Q: The target is primosomal replication protein N from Ferrovum, and the binder is a 93-residue minibinder.

Target sequence: MNRNIVVVSGAVVKVEPLRYTPSGLSVIEMILHHRSTQQEVGHEVVTEFEIRVWVAGDMAHRLSTVCVGQRLVCRGFLAPPSRQSRQLVLRANTYQLIEGNRDHESE

Starting binder: ERFYISFKPLFKLYEKKYGKEPKSVEEFFEKIGEVMYEILKHLFEKLREKGYEVDDELLEEAKEIEDPDEAMYYVLEKVEAKNGIDIYFVKEN

In silico complex, binder last:
């Protein structure tokens, strides 16, 4: 079994409008801003980036009302959003709202 | 590349057939059956206006598929692959 599991937290920067595939599946995309300090070969690496998150189904409906500035933890896998695209997104299986303030994350 | 299609004119086609607008996008897709052909014709017109290639033979192929949702998906997936686009339905605005 090949692994493709990503967990990322970030603040919502953009939420695109809800849309629907030809099969009737609801879809929403959002952009998260992530910043953290990671360990790599014994050294600290500050990493900061934006990542596009692709969400479908009931979760897409729930996320359609999320606001810019709210913070999420998303878990899913990396894949193109469609066969036509070579761009990778995080296709989220689950999410969790987290407190978006100051000290709770850095701990 | 993405191509967006508004539900608004599609809901009017639905209303013409069923006497009222669908209560939701979910109801629209559930009861698409008798209006599927008209919806696909509308979509083909809009796609052609943008210069995309659409094959009317696909409409005949769709008639042979019993499940209207699968028929619509089949047709539009073929159009997507032919033109290198992703088709999405959106609510107005």
């Amino acid at each position: 079994m090949n692994r493709n599991i990503v967990v990322v937290s970030g603040a919502v920067v953009k939420v695109e409008p809800l849309r629907y595939t030809p099969s009737g599946l609801s879809v929403i995309e959002m952009i998260l801003h992530h910043r953290s300090t990671q360990q790599e070969v014994g050294h600290e690496v500050v990493t900061e980036f934006e990542i596009r998150v692709w969400v479908a189904g009931d979760m897409a409906h729930r996320l359609s009302t999320v606001c810019v500035g709210q913070r999420l933890v998303c878990r899913g896998f990396l894949a193109p959003p469609s066969r036509q695209s070579r761009q990778l997104v995080l296709r989220a299986n689950t999410y969790q709202l987290i407190e978006g303030n100051r000290d709770h994350e850095s701990e | 590349e993405r191509f967006y299609i508004s539900f608004k004119p599609l809901f009017k086609l639905y209303e013409k057939k069923y006497g009222k607008e669908p209560k939701s996008v979910e109801e629209f897709f559930e009861k698409i059956g008798e209006v599927m052909y008209e919806i696909l014709k509308h979509l083909f017109e809009k796609l052609r206006e943008k210069g995309y290639e659409v094959d009317d033979e696909l409409l005949e192929e769709a008639k042979e598929i019993e499940d209207p949702d699968e028929a619509m998906y089949y047709v539009l997936e073929k159009v997507e692959a032919k033109n290198g686009i992703d088709i999405y339905f959106v609510k107005e605005n």

How does this design sit on the target?

A: All structures and binding outcomes here are computed, not measured. The binder lies against the target's Arg19 to Gly24 stretch and a loop bearing Ser82, Arg83 and Gln84.

On the binder's second strand, Phe89 makes a backbone-to-backbone hydrogen bond with target Tyr20 and rests on Pro22. Binder Tyr88 and Val90 lie against target Arg19, and binder Asp86 hydrogen-bonds to target Ser82. From the binder's helices, Phe7 and Val25 meet target Tyr20, while Leu76, Tyr73 and Phe29 meet target Pro22, Ser23 and Gly24, respectively. Salt bridges join binder Glu77 to target Arg83, and binder Arg2 to target Glu16 and Glu29.

Q: Take that as the baseline, replaced whenever a variant ranks higher. Phe29, on the binder's second helix, touches target Gly24, and Asp86 contacts target Ser82 and Gln84. What is the verdict on Phe29→Tyr + Asp86→Ser: tighter, looser or the same predicted binding?

A: Looser, in the prediction. Tyr29 spreads over target Tyr20, Pro22, Ser23 and Gly24 and hydrogen-bonds to the Thr21 backbone, while binder Tyr88 gains contact with target Val27. Ser86 keeps the bond to target Ser82 but loses Gln84. That loss, or the cost of burying a hydroxyl, may outweigh the gains.

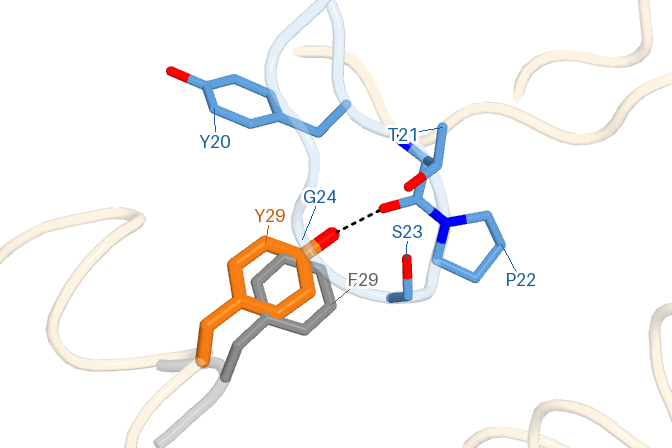
Phe29→Tyr beside target Tyr20 to Gly24, with the old side chain gray, the new one orange and target residues blue. These views use one predicted model apiece and draw its polar contacts as dashes; a bond that most other predictions lack is treated as absent in the text.

Q: Tyr88 lies on target Arg19 and Thr21, and Phe89 engages target Tyr20 and Pro22. Does Tyr88→Gln + Phe89→Asp bring stronger predicted binding than the baseline?

A: No, predicted binding weakens sharply, and the binder cannot be placed reliably. Trading both rings for polar groups probably strips the strand of its packing surface.

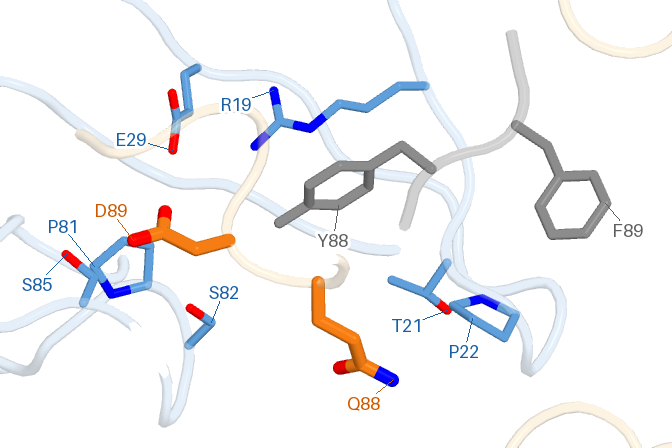
Tyr88→Gln + Phe89→Asp laid onto the earlier design's pose, near target Arg19, Thr21 and Pro22.

Q: Ala81, on the binder's fourth helix, grazes target Gln84, and Phe89 covers target Pro22. Is Ala81→Ser + Phe89→Leu favourable or unfavourable?

A: Neither; it is predicted to be neutral, so the baseline stays. Ser81 still grazes target Gln84, and Leu89 keeps the backbone bond and the proline contact. Position 89 seems to accept a hydrophobic side chain without a ring.

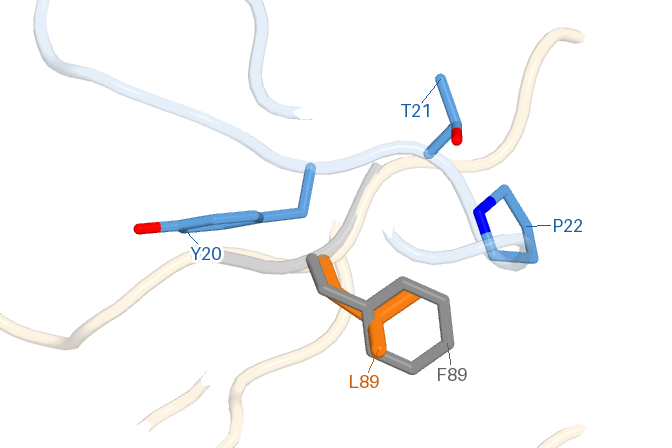
Phe89→Leu with target Tyr20, Thr21 and Pro22.

Q: With Phe29 on target Gly24 and Ala81 just reaching target Gln84, is Phe29→Met + Ala81→Val tighter, looser or the same?

A: Looser, as modelled. Met29 still meets target Gly24, but Val81 has no lasting contact, and binder Asp86 no longer rests on target Gln84. Either the missing ring or the disturbance at that loop could be responsible.

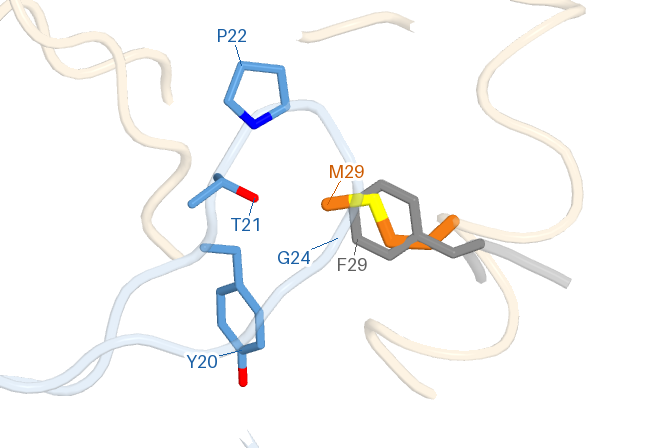
Phe29→Met with target Tyr20, Thr21, Pro22 and Gly24.

Q: Binder Glu77 forms a salt bridge with target Arg83. Is Glu77→Gln expected to strengthen binding?

A: No; predicted binding about matches the baseline, which stays. Gln77 only brushes the arginine, suggesting that this particular bridge contributes little, as is common for charges exposed to water.

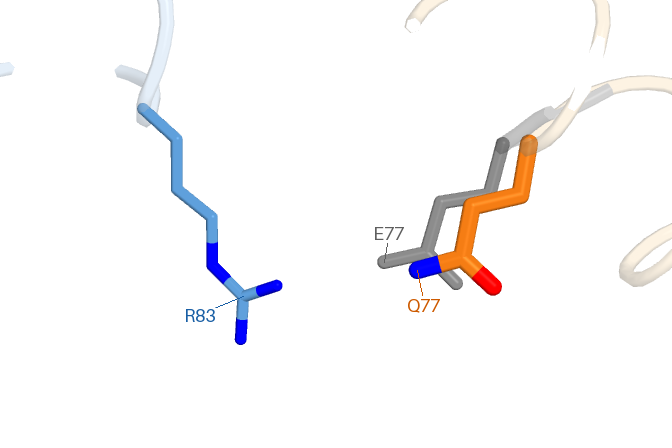
Glu77→Gln beside target Arg83.

Q: On the binder's fourth helix, Met72 skims target Pro22 and Leu76 sits against it. Is Met72→Leu + Leu76→Lys favourable or unfavourable?

A: Strongly unfavourable in the prediction, with no dependable bound arrangement. A charged lysine probably suits the nonpolar proline ring poorly, though its effect cannot be separated from that of Leu72.

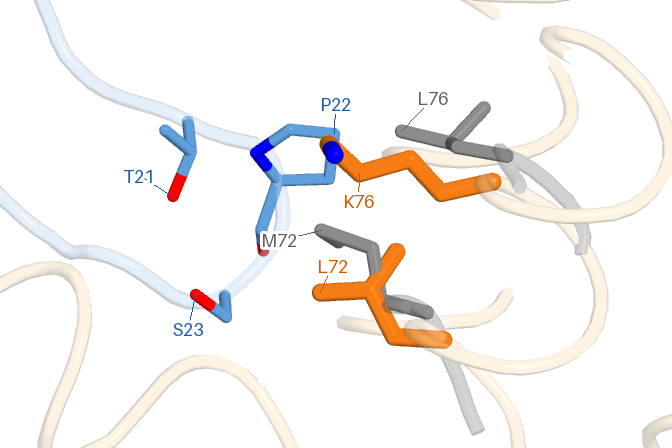
Met72→Leu + Leu76→Lys laid onto the earlier design's pose, with target Thr21, Pro22 and Ser23.

Q: Leu76 rests on target Pro22, and Ile85, on the binder's second strand, lightly touches target Gln84. What is the verdict on Leu76→Tyr + Ile85→Gln?

A: Far looser, by prediction, and the binder's placement is uncertain. Tyrosine may be too bulky beside the proline, or losing isoleucine may unsettle the strand.

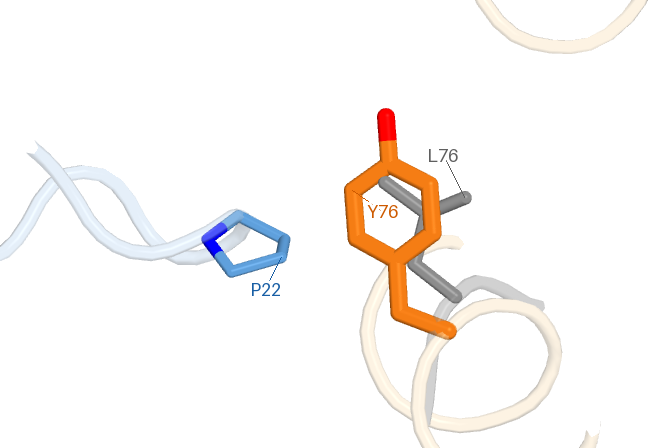
Leu76→Tyr beside target Pro22.

Q: Binder Ile87 has slight contact with target Tyr20, Thr21 and Pro22, where Phe89 also sits. Does Ile87→Tyr + Phe89→Arg improve predicted binding?

A: No, computed binding weakens greatly, and no trustworthy complex emerges. Crowding at 87 and a charge replacing hydrophobic packing at 89 are both plausible causes.

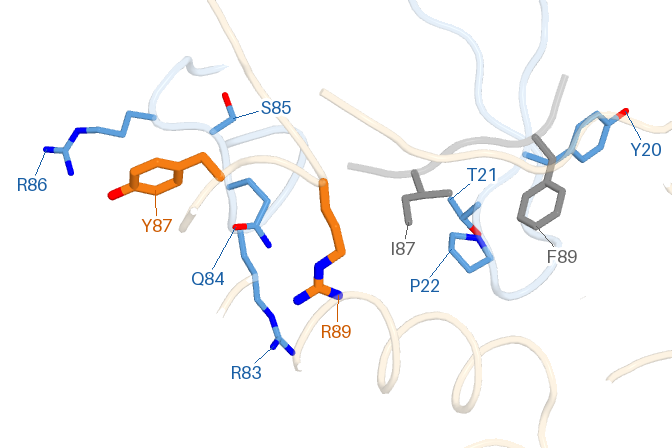
Ile87→Tyr + Phe89→Arg laid onto the earlier design's pose, with target Tyr20 to Pro22 and Arg83 to Arg86.

Q: Phe7, on the binder's first helix, presses against target Tyr20, which binder loop residue Lys91 only grazes. Is Phe7→Ser + Lys91→Arg favourable or unfavourable?

A: Very unfavourable, as computed, leaving the binding mode unresolved. Lysine to arginine is conservative, so the lost phenyl ring is the likelier cause, though neither substitution appears alone.

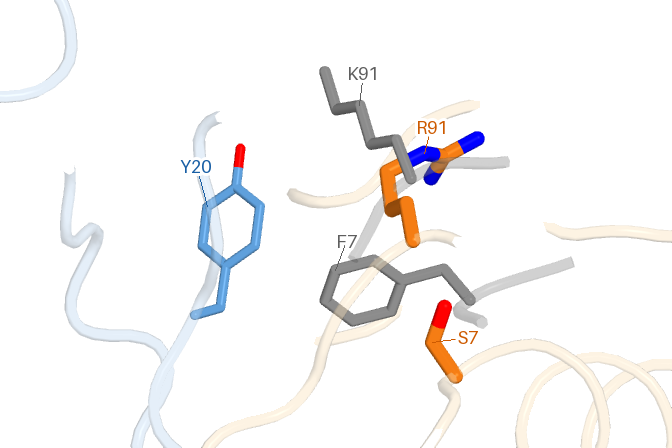
Phe7→Ser + Lys91→Arg around target Tyr20.

Q: Glu80, on the binder's fourth helix, just reaches target Pro22 and Gln84. Is Glu80→Gln tighter, looser or the same?

A: About the same in the prediction, and it is not kept. Gln80 makes the same glancing contacts, so the charge seems to matter little in this baseline.

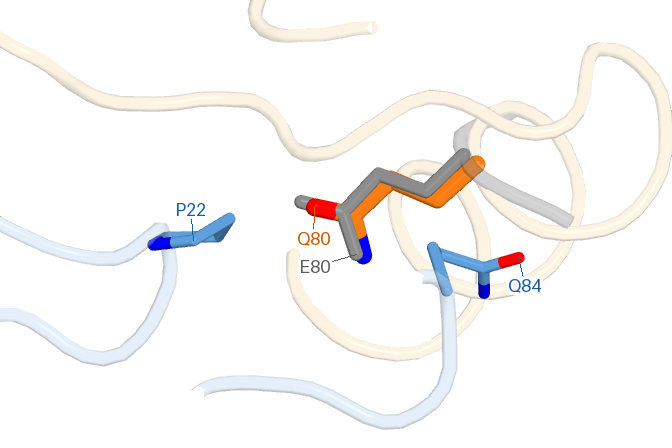
Glu80→Gln with target Pro22 and Gln84.

Q: On that helix, Tyr73 lies on target Ser23 and Glu77 pairs with target Arg83. Does Tyr73→Asp + Glu77→Asp bring stronger predicted binding?

A: Yes, stronger binding is predicted, and this becomes the baseline. Neither aspartate holds a steady target contact in this variant, so the contacts do not explain the gain. Added negative charge in the neighbourhood of target Arg83 is one possibility.

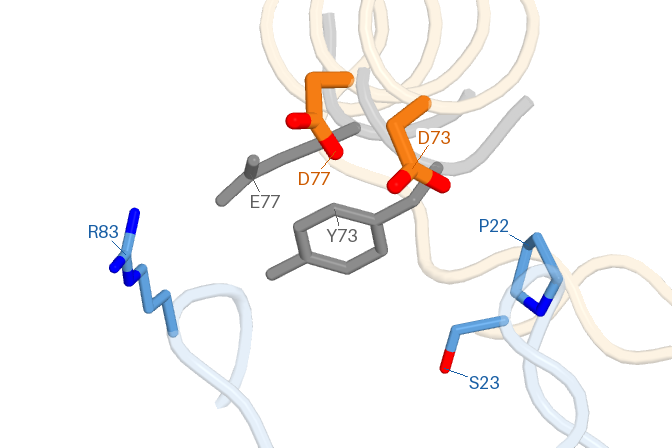
Tyr73→Asp + Glu77→Asp with target Pro22, Ser23 and Arg83.

Q: Leu43, on the binder's second helix, has no regular target contact, and binder loop residue Gly84 brushes target Gln84. Is Leu43→Phe + Gly84→Arg favourable or unfavourable?

A: Unfavourable, as modelled. The contacts are essentially unchanged and offer no explanation. A larger residue at 43, or the loss of a flexible glycine, might strain the binder's own fold.

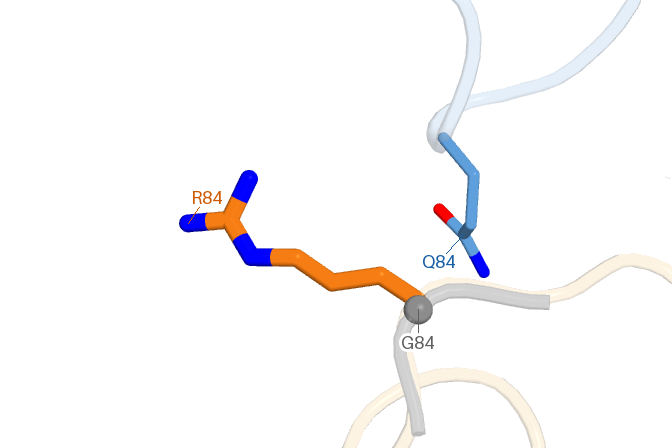
Binder Gly84→Arg beside target Gln84.

Q: Glu26, on the binder's second helix, skims target His61, and Ile85 skims target Gln84. What is the verdict on Glu26→Gln + Ile85→Glu?

A: Looser, by prediction. Both light contacts go, and binder Asp86 loses its hold on target Ser82 and Gln84, although Tyr88 picks up target Val27. An acid next to Asp86 may displace this end of the strand, but Gln26 could contribute too.

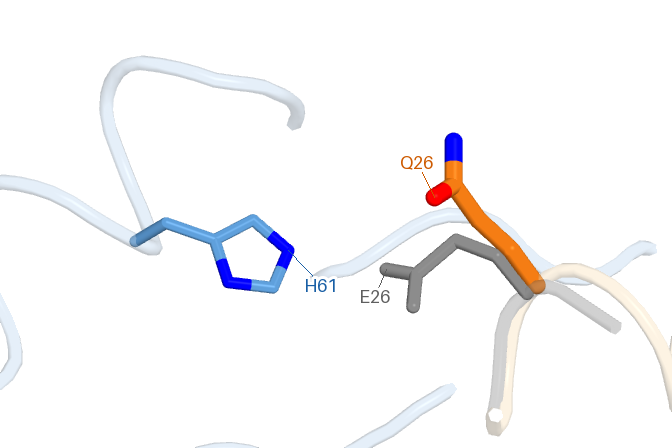
Glu26→Gln near target His61.

Q: Binder Ala81 makes only slight contact with target Gln84. Is Ala81→Asp expected to bind more strongly than the baseline?

A: Yes, predicted binding strengthens, and the substitution is carried forward. Asp81 forms a salt bridge with target Arg83 and a hydrogen bond with target Gln84, and binder Glu80 now pairs with that arginine too. A carboxylate here seems to complement both the positive charge and the neighbouring hydrogen-bond donor.

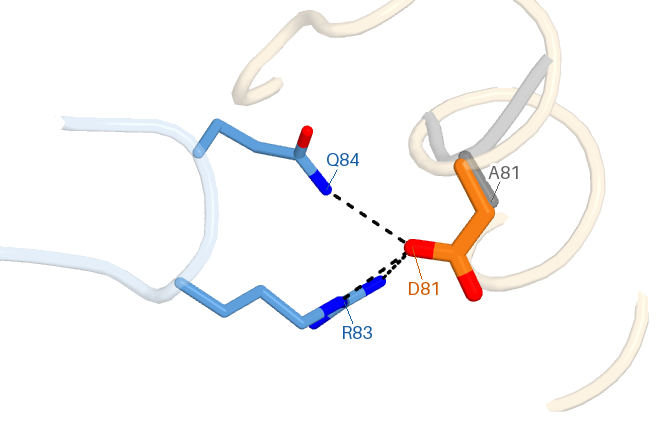
Ala81→Asp with target Arg83 and Gln84.

Q: In this baseline, Arg2, on the binder's first strand, pairs with target Glu29 but lies near the like-charged target Arg19. Phe29 now covers target Tyr20, Pro22, Ser23 and Gly24. Is Arg2→Gln + Phe29→Asp favourable or unfavourable?

A: Heavily unfavourable in the prediction, with no reliable docking. Any relief from repulsion is probably outweighed by losing the salt bridge, putting a charge where a ring lay, or both.

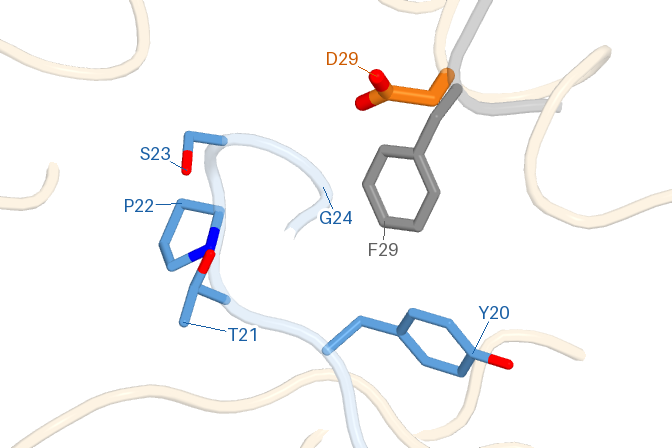
Phe29→Asp with target Tyr20 to Gly24.

Q: Binder Lys20 sits in a loop with no lasting target contact. Is Lys20→Arg tighter, looser or the same?

A: Much the same, as computed, so the baseline stands. Arg20 makes no lasting contact either, consistent with a conservative change outside the interface.

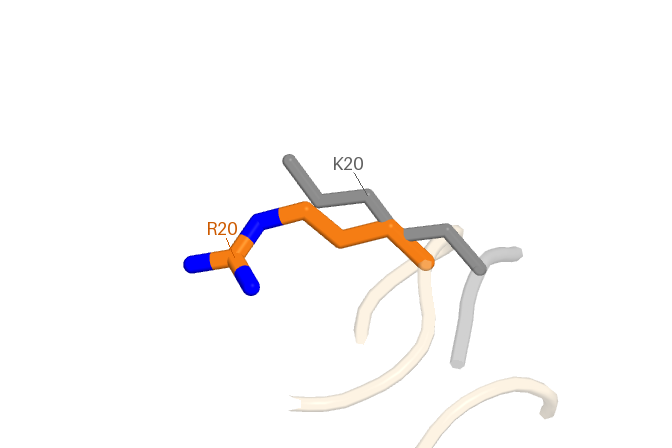
Lys20→Arg, with no target residue close enough to draw.

Q: Neither Glu1, on the binder's first strand, nor Tyr18, on its first helix, steadily touches the target. Does Glu1→Gly + Tyr18→Phe strengthen predicted binding?

A: Yes, stronger binding is predicted, and both are kept. Neither new residue engages the target, so the contacts leave this unexplained. An effect on the binder's fold or overall charge is possible.

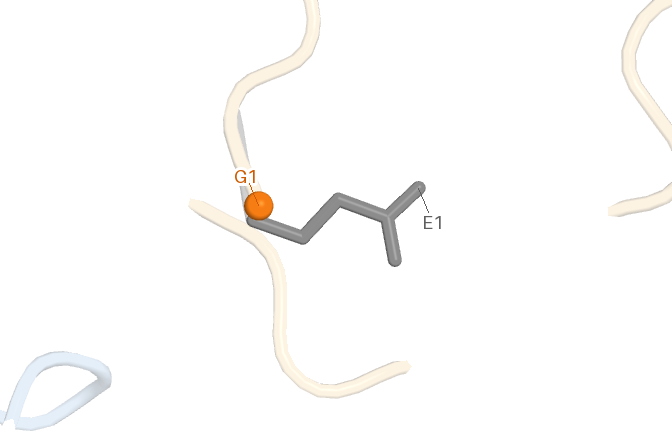
Glu1→Gly, with no target residue close enough to draw.

Q: Which design ranks best overall?

A: The one carrying Glu1→Gly + Tyr18→Phe + Tyr73→Asp + Glu77→Asp + Ala81→Asp. It ranks far above the start, with a confidently predicted interface in which binder Asp77, Glu80 and Asp81 all form salt bridges with target Arg83.

Final binder: GRFYISFKPLFKLYEKKFGKEPKSVEEFFEKIGEVMYEILKHLFEKLREKGYEVDDELLEEAKEIEDPDEAMDYVLDKVEDKNGIDIYFVKEN

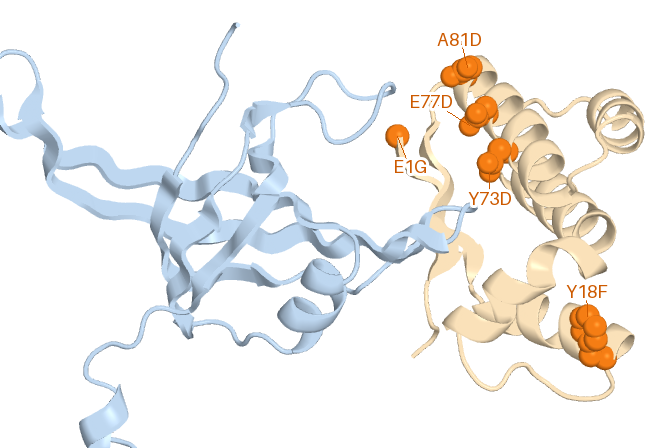
The whole final complex, with the target pale blue, the binder pale orange and side chains that differ from the start as orange spheres.

Q: What does this target want from a binder?

A: The predictions favour hydrophobic cover for the target's Tyr20 to Gly24 stretch. Binder Phe7 and Val25 lie on target Tyr20, binder Leu76, Ile87 and Phe89 surround target Pro22, and Phe29 spans both. Position 89 also supplies the backbone hydrogen bond, and leucine appears to serve there as well. Alongside, binder Tyr88 and Val90 cover target Arg19, and Arg2 pairs with target Glu29.

At the target's Ser82 to Gln84 loop, the predictions favour acidic, hydrogen-bonding partners. Binder Asp81 has the clearest support, since it improves the ranking as a single substitution. Asp86 contacts the same loop, and the variants that erode its contacts rank lower. The acids at 77 and 80 join in, though each can be neutralised with little predicted effect in the starting design.

The predictions argue against charged or small polar residues at binder positions 7, 29, 76, 88 and 89, tyrosine at 76 or 87, and polar replacements for Ile85. Those warnings all come from paired substitutions, so they apply more firmly to the hydrophobic patch as a whole than to any one position.